# Fitting a minibinder to a β-sheet surface of FliK

A β-sheet surface poses a mixed chemical problem: backbone groups need hydrogen-bond partners, greasy side chains need cover, and polar ones are costly to bury unpaired. Here the target was the flagellar hook-length control protein FliK from an unclassified Paenibacillus, possibly just one domain of it, and the binder was an 81-residue miniprotein. Every structure and binding outcome below came from computation, with nothing measured.

Target sequence: MLGATGVRGATGFTGPTGATGNTGATGVTGPTGPGPTIGATVLFNALGTTQSVSAASPITFSQSSLEGVTFNGTTTLTIVTAGFYFFSWQVAPATGHSLPNIFGVVVNGNTTTTSNMSSNDMDGIVAGTAIMNMNFGDTVQLYNLSAQDKNITATQTAASLNIFRIGT

Starting binder: ERFFLFMSDDMPDDELEEVKEELLKELQKINVPSPEEVAEAIMEFVREYKEIKSDDDDDDVLEELEEALEKFLKELKKLSQ

Predicted structure:
């Protein structure tokens, strides 16, 4: 089994062709529950101010759209319903910083179990998507995982964190 | 133990197909009535995100991602019915 019990690093893995669309097959338990339950949350950085985010520190968000989670008003979402969650994030830090730019989702404050992404160009835009099973009460933040402090400008939405519950 | 699957914006298309197969396998283990359609909706969003980031006009990247997110949420809500 592909280390399904552990973290799968920064890239996807080779998987088998899925068992999709069982037509006429016997012995397959059909779906009996609902489809994905949507708990979409979108956080944005504050417009009009530049945020300096220290190395190994979470991004502060000042605008939010919450569904199915709670938000502490600054850095942290808390999971209400356990399940599989899809994460999408993007960060466009100010130009001129030493590369790489590394940002990623941090669960329960553990910076060693979250994927990160780096960019070697002057845009420095970092983005990623991930799926993770989450428990009631888990906390979620978007961190600057770079070795250096990074500025996030506020002339446009330059950082967002989006999460969706897709199954239980 | 947590399941985790990361899908980067610079991932090659053939690697994305392998990620889709792994995603589908995991969705079939949980209570998701249409795992193939959910997997495809997720992969369509990831592919759209790749195209948006690769656009030479970076001024609108985050706005375009918001639009892609809205389309994705609409598709997920449709599949949850």
């Amino acid at each position: 089994m592909l280390g399904a019990t552990g973290v799968r690093g920064a890239t996807g893995f080779t998987g088998p062709t899925g068992a999709t669309g069982n037509t006429g097959a016997t012995g397959v338990t059909g779906p009996t529950g609902p489809g994905p339950t949507i708990g979409a949350t979108v956080l944005f950085n504050a417009l009009g101010t530049t945020q300096s985010v220290s190395a190994a520190s979470p991004i502060t968000f000042s605008q939010s759209s919450l569904e199915g989670v709670t938000f502490n008003g600054t850095t942290t979402l808390t999971i209400v319903t356990a399940g599989f969650y899809f994460f999408s994030w993007q960060v466009a830090p100010a130009t001129g910083h030493s590369l790489p730019n590394i940002f990623g989702v941090v669960v329960n404050g553990n910076t060693t179990t979250t994927s990160n992404m780096s960019s070697n160009d002057m845009d420095g835009i970092v983005a990623g998507t991930a799926i993770m099973n989450m428990n009631f009460g888990d906390t979620v933040q978007l961190y600057n995982l770079s070795a250096q402090d990074k500025n996030i400008t506020a002339t446009q939405t330059a950082a967002s964190l989006n999460i969706f519950r897709i199954g239980t | 133990e947590r399941f985790f699957l990361f899908m980067s914006d610079d991932m090659p298309d053939d690697e994305l197909e392998e990620v889709k197969e792994e995603l589908l396998k995991e969705l079939q283990k949980i209570n998701v009535p249409s795992p193939e359609e959910v997997a495809e909706a997720i992969m369509e969003f990831v592919r759209e995100y790749k195209e948006i980031k690769s656009d030479d006009d970076d001024d609108d990247v985050l706005e375009e991602l918001e639009e892609a997110l809205e389309k994705f949420l609409k598709e997920l809500k449709k599949l949850s019915q």

The starting design, which served as the first lead, presented a short strand and three helices to the target. Each mutant was built on the current lead and compared with it. All mutations are in the binder, and target residues are identified as such.

## The helices and the strand

V19T+E21L+L79M was assessed, and the mutant was predicted to underperform the current lead by a wide margin. None of these helical positions had held a steady contact with the target, yet the mutant could not be placed with confidence. Interface contacts did not explain this, though disturbed packing within the binder was one possibility.

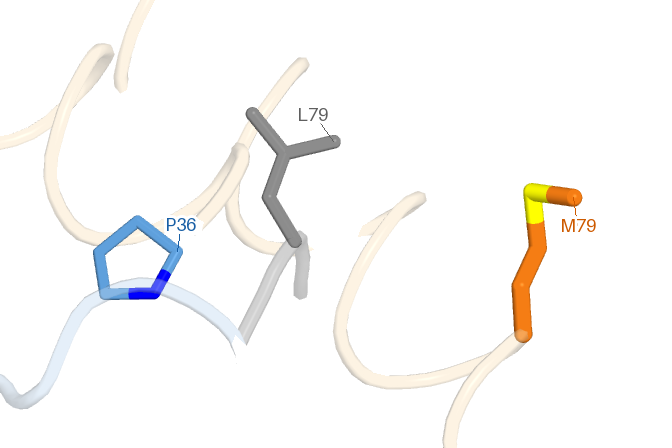
L79M near target Pro36, with the mutant laid onto the earlier pose; close-ups show old side chains in gray, new ones in orange and target residues in blue. Here and below, any dashes link polar atoms that lie close in one sampled model; a bond that most other predictions lack is treated as absent in the text.

The E1Q+L5I+F72V mutant probably bound less strongly, according to the prediction. It sat differently: Gln1 paired its backbone with target Asn133, and strand position 5 switched backbone partners from target Ile131 to Thr129. In helix 3, Phe72 had rested against target Phe86 and Phe164, whereas the smaller valine engaged neither. Losing that aromatic cover may have contributed.

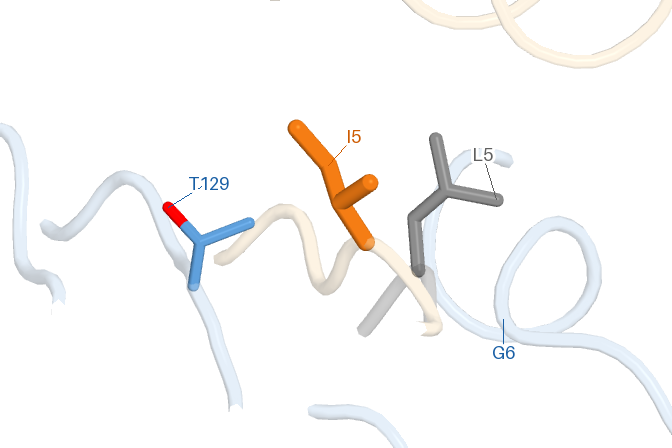
L5I with target Gly6 and Thr129, the old binder laid onto the new pose.

Had E22Q+K25Y+E26V gone ahead, the current lead would have remained the better predicted binder. Of these helix 1 residues, only Val26 found a partner, target Phe84. Meanwhile the binder moved, separating Leu23 from target Ile131 and Leu69 from target Phe164, so the new hydrophobic contact came at the expense of existing ones.

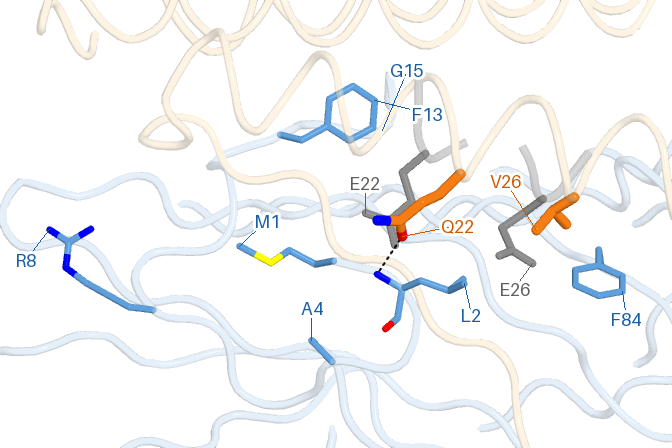
E22Q and E26V with target residues including Phe13, Gly15 and Phe84.

## Helix 2 and its neighbours

On assessment, D10Y+E36R+Y49M underperformed the current lead in predicted binding. Tyr49 in helix 2 had lain against target Ala127, and methionine leaned on Thr129 instead. Loop residue Tyr10 reached target Pro16, while Arg36 stayed clear. The repositioned binder gained contacts elsewhere but lost those of Ile30 with target Gly167 and Leu73 with target Ala40.

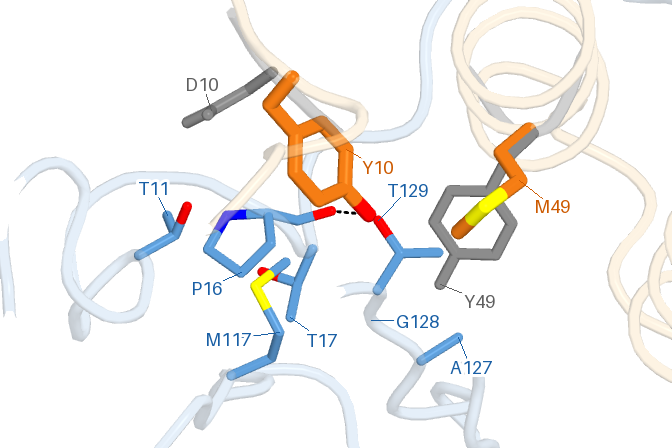
Y49M and D10Y with target residues including Pro16, Ala127 and Thr129, the old binder laid onto the new pose.

The Y49K+V61K+L62M mutant probably bound far more strongly, by prediction, and became the current lead. Lys49 hydrogen-bonded to target Ser88 and Gln90 and to the backbone of Trp89 and Gly128. A flexible chain ending in an ammonium group suits such a cluster of acceptors.

In helix 3, Lys61 lay against target Ile125, where valine had made no lasting contact. Leu62 had reached only target Ala158, but the longer methionine also covered Gln90, Ala92, Ile125 and Thr157. All three mutations added contacts as the binder resettled, so none could take sole credit.

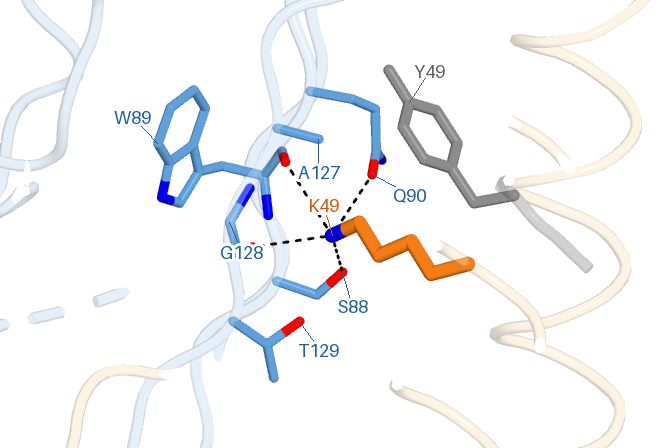
Y49K with target Ser88, Trp89, Gln90, Ala127, Gly128 and Thr129.

## The strand and the hydrophobic flank

Had F6M+E67P+L73Q been adopted, the current lead would have been much the better predicted binder. Strand residue Phe6 had contacted target Ala4, Thr14 and Gly128, while methionine only grazed Met117 and Thr129. Gln73 kept leucine's contact with target Phe164, but put a polar group beside that ring. Pro67 made no steady contact and may have distorted helix 3, since proline cannot donate a backbone hydrogen bond.

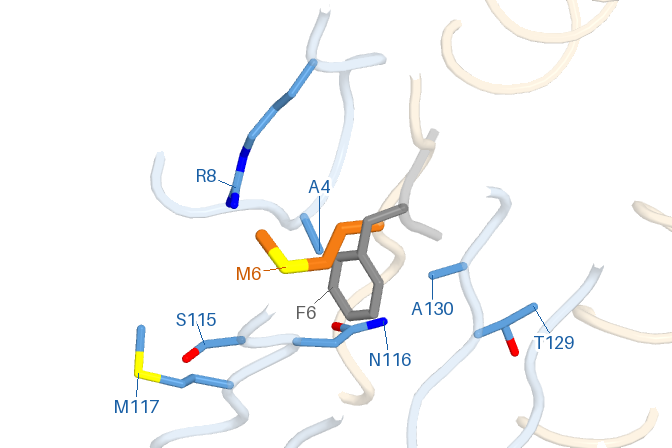
F6M with target residues including Ala4, Met117 and Thr129.

Assessment of L5Q+M11A+S80T predicted that it would underperform the current lead. Leu5 had paired its backbone with target Ile131, but Gln5 merely brushed that stretch. Ala11 stayed away from the target, and Thr80 skimmed target Phe164. Binder Leu23, Ile30 and Val46 also lost contacts, suggesting a loosening that extended beyond the strand.

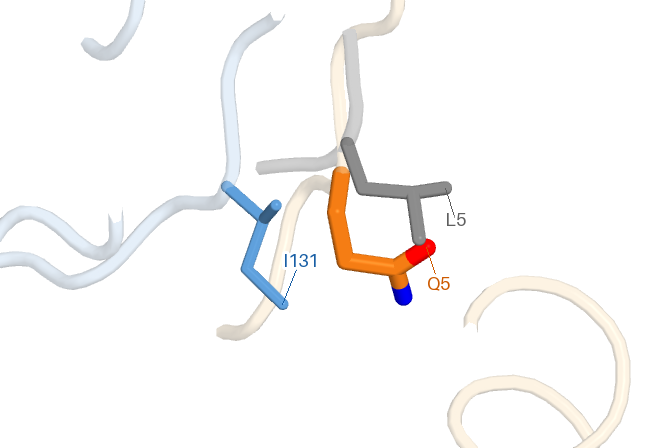
L5Q beside target Ile131.

The E26G+K61F+L76F mutant probably bound far less strongly, the prediction indicated. Lys61 had rested on target Ile125, while Glu26 and Leu76 had lightly touched target Phe84 and Ile166, respectively. No reliable placement emerged for the mutant. Glycine can destabilize a helix and added rings can crowd an interface, but the cause remained unresolved.

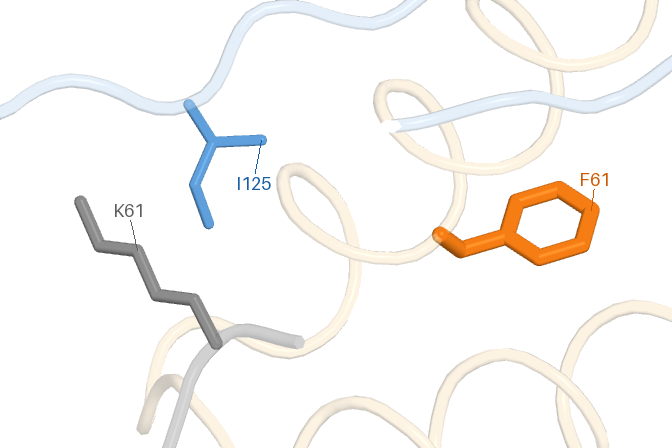
K61F beside target Ile125, with the mutant laid onto the earlier pose.

Had F3L+F4W+K49E gone ahead, it would have roughly matched the current lead in predicted binding, so the lead was retained. Leu3 preserved phenylalanine's contacts with target Phe84 and Ile131, and Trp4 lay against target Ala130 and Ile131 instead of Met132. The strand changed its backbone pairing, and Arg2 lost its salt bridge to target Asp138.

Glu49 kept none of lysine's hydrogen bonds, only skimming target Ala127 and Thr129. The lysine network was therefore dispensable in this setting, perhaps because the rearranged strand compensated.

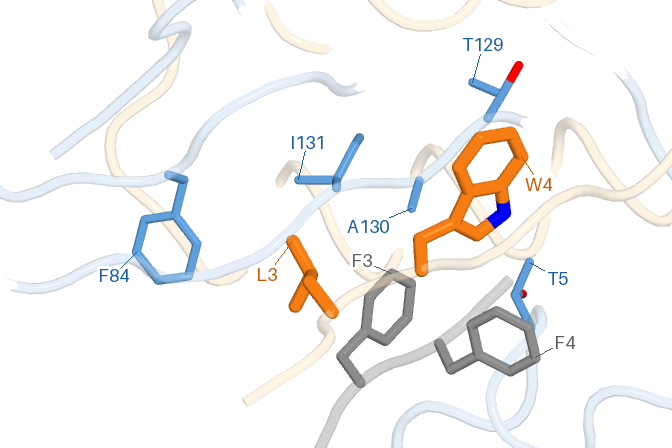
F4W and F3L with target residues including Phe84, Ala130 and Ile131, the old binder laid onto the new pose.

When I42Q+L73Q+K77R was assessed, its predicted binding fell far short of the current lead's. Ile42 had contacted target Phe86, Leu73 target Phe164, and Lys77 target Gly33 and Pro34. The mutant's position was too uncertain to read contacts from. Trading hydrocarbon for amides beside those aromatic rings was a plausible liability.

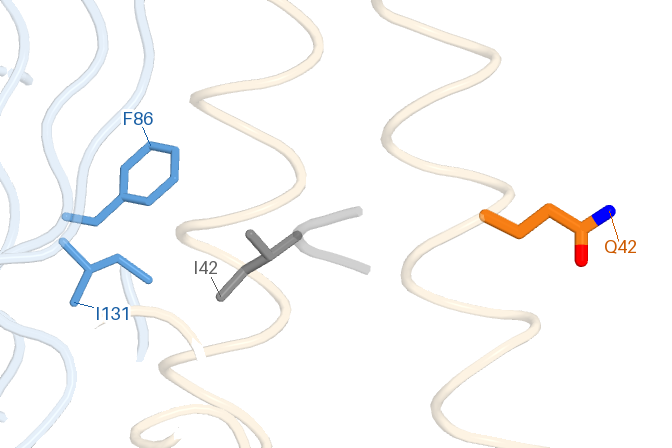
I42Q with target Phe86 and Ile131, the mutant laid onto the earlier pose.

## The rim and the aromatic patch

The F4M+V32I+E66Q mutant probably bound more strongly, going by the prediction, and became the current lead. Met4 kept phenylalanine's contact with target Met132 and added Asn116. In a binder loop, the slightly larger Ile32 settled against target Ile166, which valine had only grazed. Gln66 gave up glutamate's hydrogen bond to target Thr157, retaining only light contacts. Elsewhere, Phe6 reached target Met117 and Lys49 gained a hydrogen bond to target Thr129, so the benefit may have come from better overall seating.

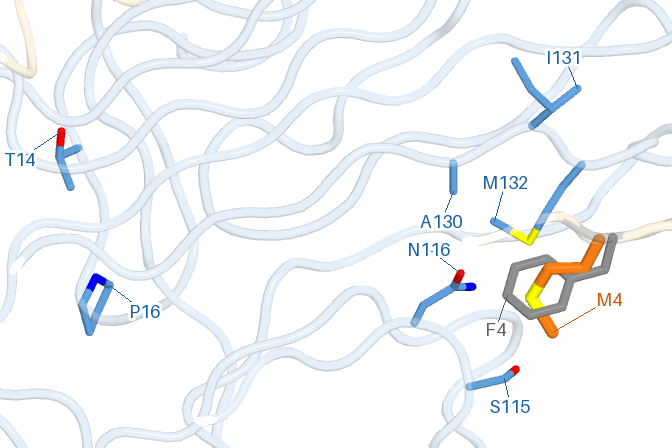
F4M with target residues including Asn116, Ile131 and Met132.

Had D10L+F45L+K74E been taken forward, the current lead would have been by far the better predicted binder. Asp10 and Lys74 had lacked steady partners, whereas Phe45 in helix 2 had covered target Phe86 and Ser88. The mutant yielded no trustworthy arrangement. Removing the ring was the obvious suspect, although both other mutations altered charge.

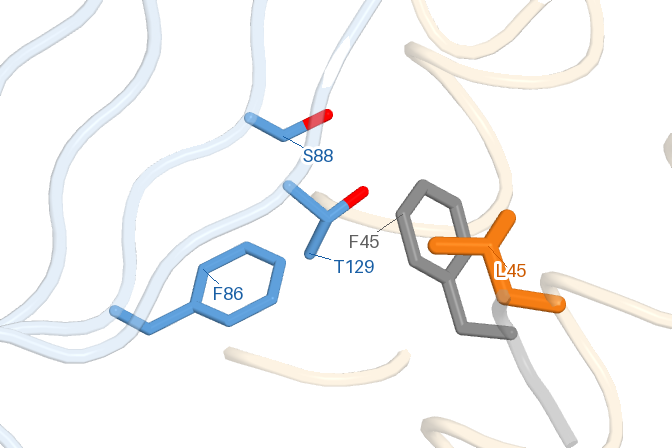
F45L with target Phe86, Ser88 and Thr129, the mutant laid onto the earlier pose.

Once assessed, F3M+M62L+L76W was predicted to underperform the current lead severely. Phe3 had contacted target Phe84 and Ile131 and hydrogen-bonded with Asn133 through its backbone, but Met3 only brushed that region. Leu62 held none of methionine's contacts, and Trp76 lost leucine's contact with target Phe164. Both the strand and helix 3 appeared to loosen.

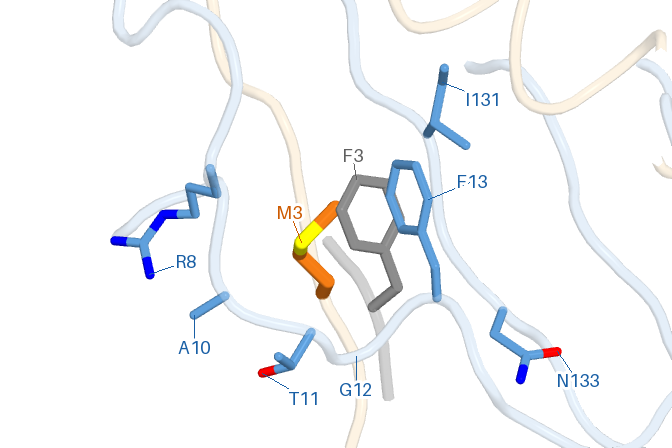
F3M with target residues including Phe13, Ile131 and Asn133.

## Strand pairing and the packing around it

The L5V+I42V+L76V mutant probably bound less strongly, according to the model. Val5 retained the backbone pairing with target Ile131, Val76 still met target Phe164, and Val42 sat more firmly against target Phe86 and Ile131 than isoleucine had. Lys49, however, lost its hydrogen bond to target Gln90. These contacts explained little, though the smaller side chains may have underfilled the binder's core.

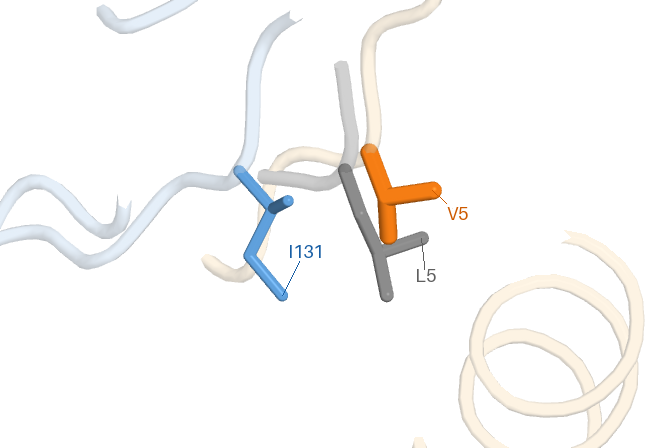
L5V beside target Ile131.

Had R2L+L5Y+F45M gone ahead, the current lead would have stayed far ahead in predicted binding. Arg2 had formed a salt bridge with target Asp138 and a hydrogen bond to the Asn133 backbone, neither of which a leucine side chain can supply. The mutant also enlarged the strand-pairing residue Leu5 and removed the Phe45 ring from beside target Phe86. It could not be positioned reliably, leaving the individual effects unknown.

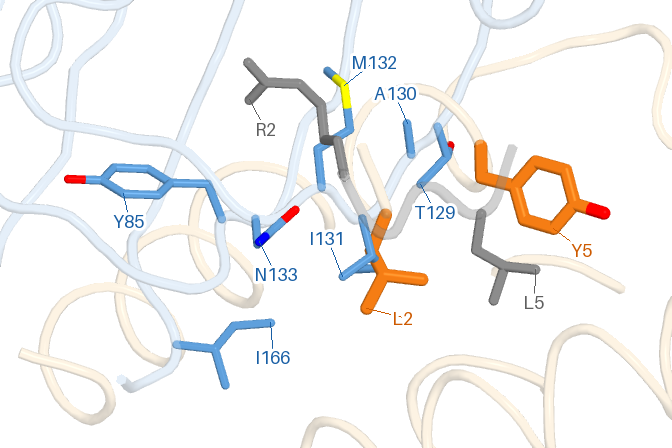
R2L and L5Y with target residues including Ile131, Met132 and Asn133, the mutant laid onto the earlier pose.

R2N+F3Y+K49L was assessed and predicted to underperform the current lead by a large margin. Asn2 and Tyr3 made only glancing contacts around target Met132 and Asn133, losing the salt bridge and hydrogen bonds of their predecessors. Leu49 just grazed target Thr129, its side chain unable to hydrogen-bond. Met4 gained backbone pairing with target Ile131 but lost its packing, which apparently left too little to compensate.

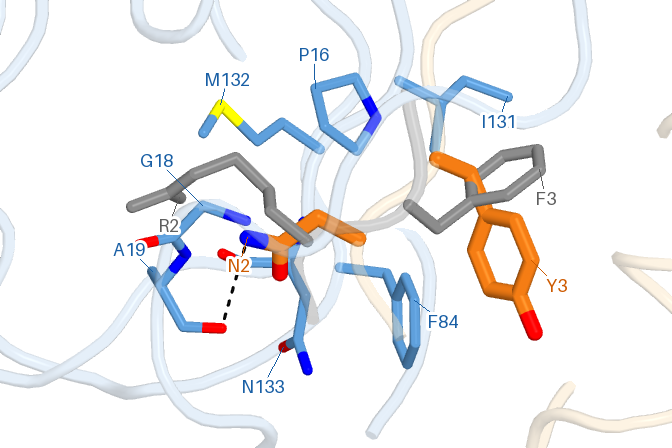
F3Y and R2N with target residues including Phe84, Ile131 and Asn133, the old binder laid onto the new pose.

## What this surface asks of a binder

The best design carried F4M+V32I+Y49K+V61K+L62M+E66Q. It had a confidently modelled interface and was predicted to bind far better than the starting design.

Final binder: ERFMLFMSDDMPDDELEEVKEELLKELQKINIPSPEEVAEAIMEFVREKKEIKSDDDDDDKMEELQEALEKFLKELKKLSQ

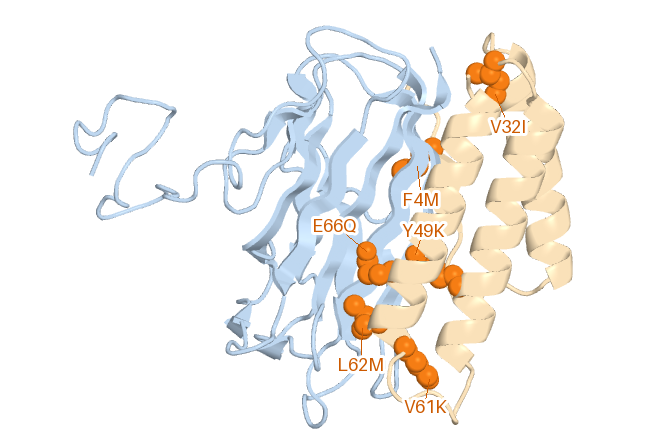
The final complex, with the target in pale blue, the binder in pale orange and side chains that differ from the start as orange spheres.

Because mutations always came in groups, preferences at single positions remain inferences. The predictions favored a binder strand paired along target Thr129, Ile131 and Asn133, with Arg2 reaching target Asp138, a hydrophobe at position 3, and Met4, Leu5 and Phe6 following. They also favored hydrophobic cover from binder Phe45, Leu69, Phe72, Leu73 and Leu76 over target Phe86 and Phe164, with Ile32 against target Ile166.

At the polar patch around target Ser88 and Gln90, the favored design used Lys49 as a hydrogen-bond donor, although glutamate was tolerated alongside a rearranged strand. Nearby, the long, flexible Met62 and Lys61 covered target Ile125. The predictions disfavored mutants that replaced Leu5, removed the rings at 45 or 72, put glutamine at 42 or 73, placed aromatics at 76, or introduced proline or glycine into the helices.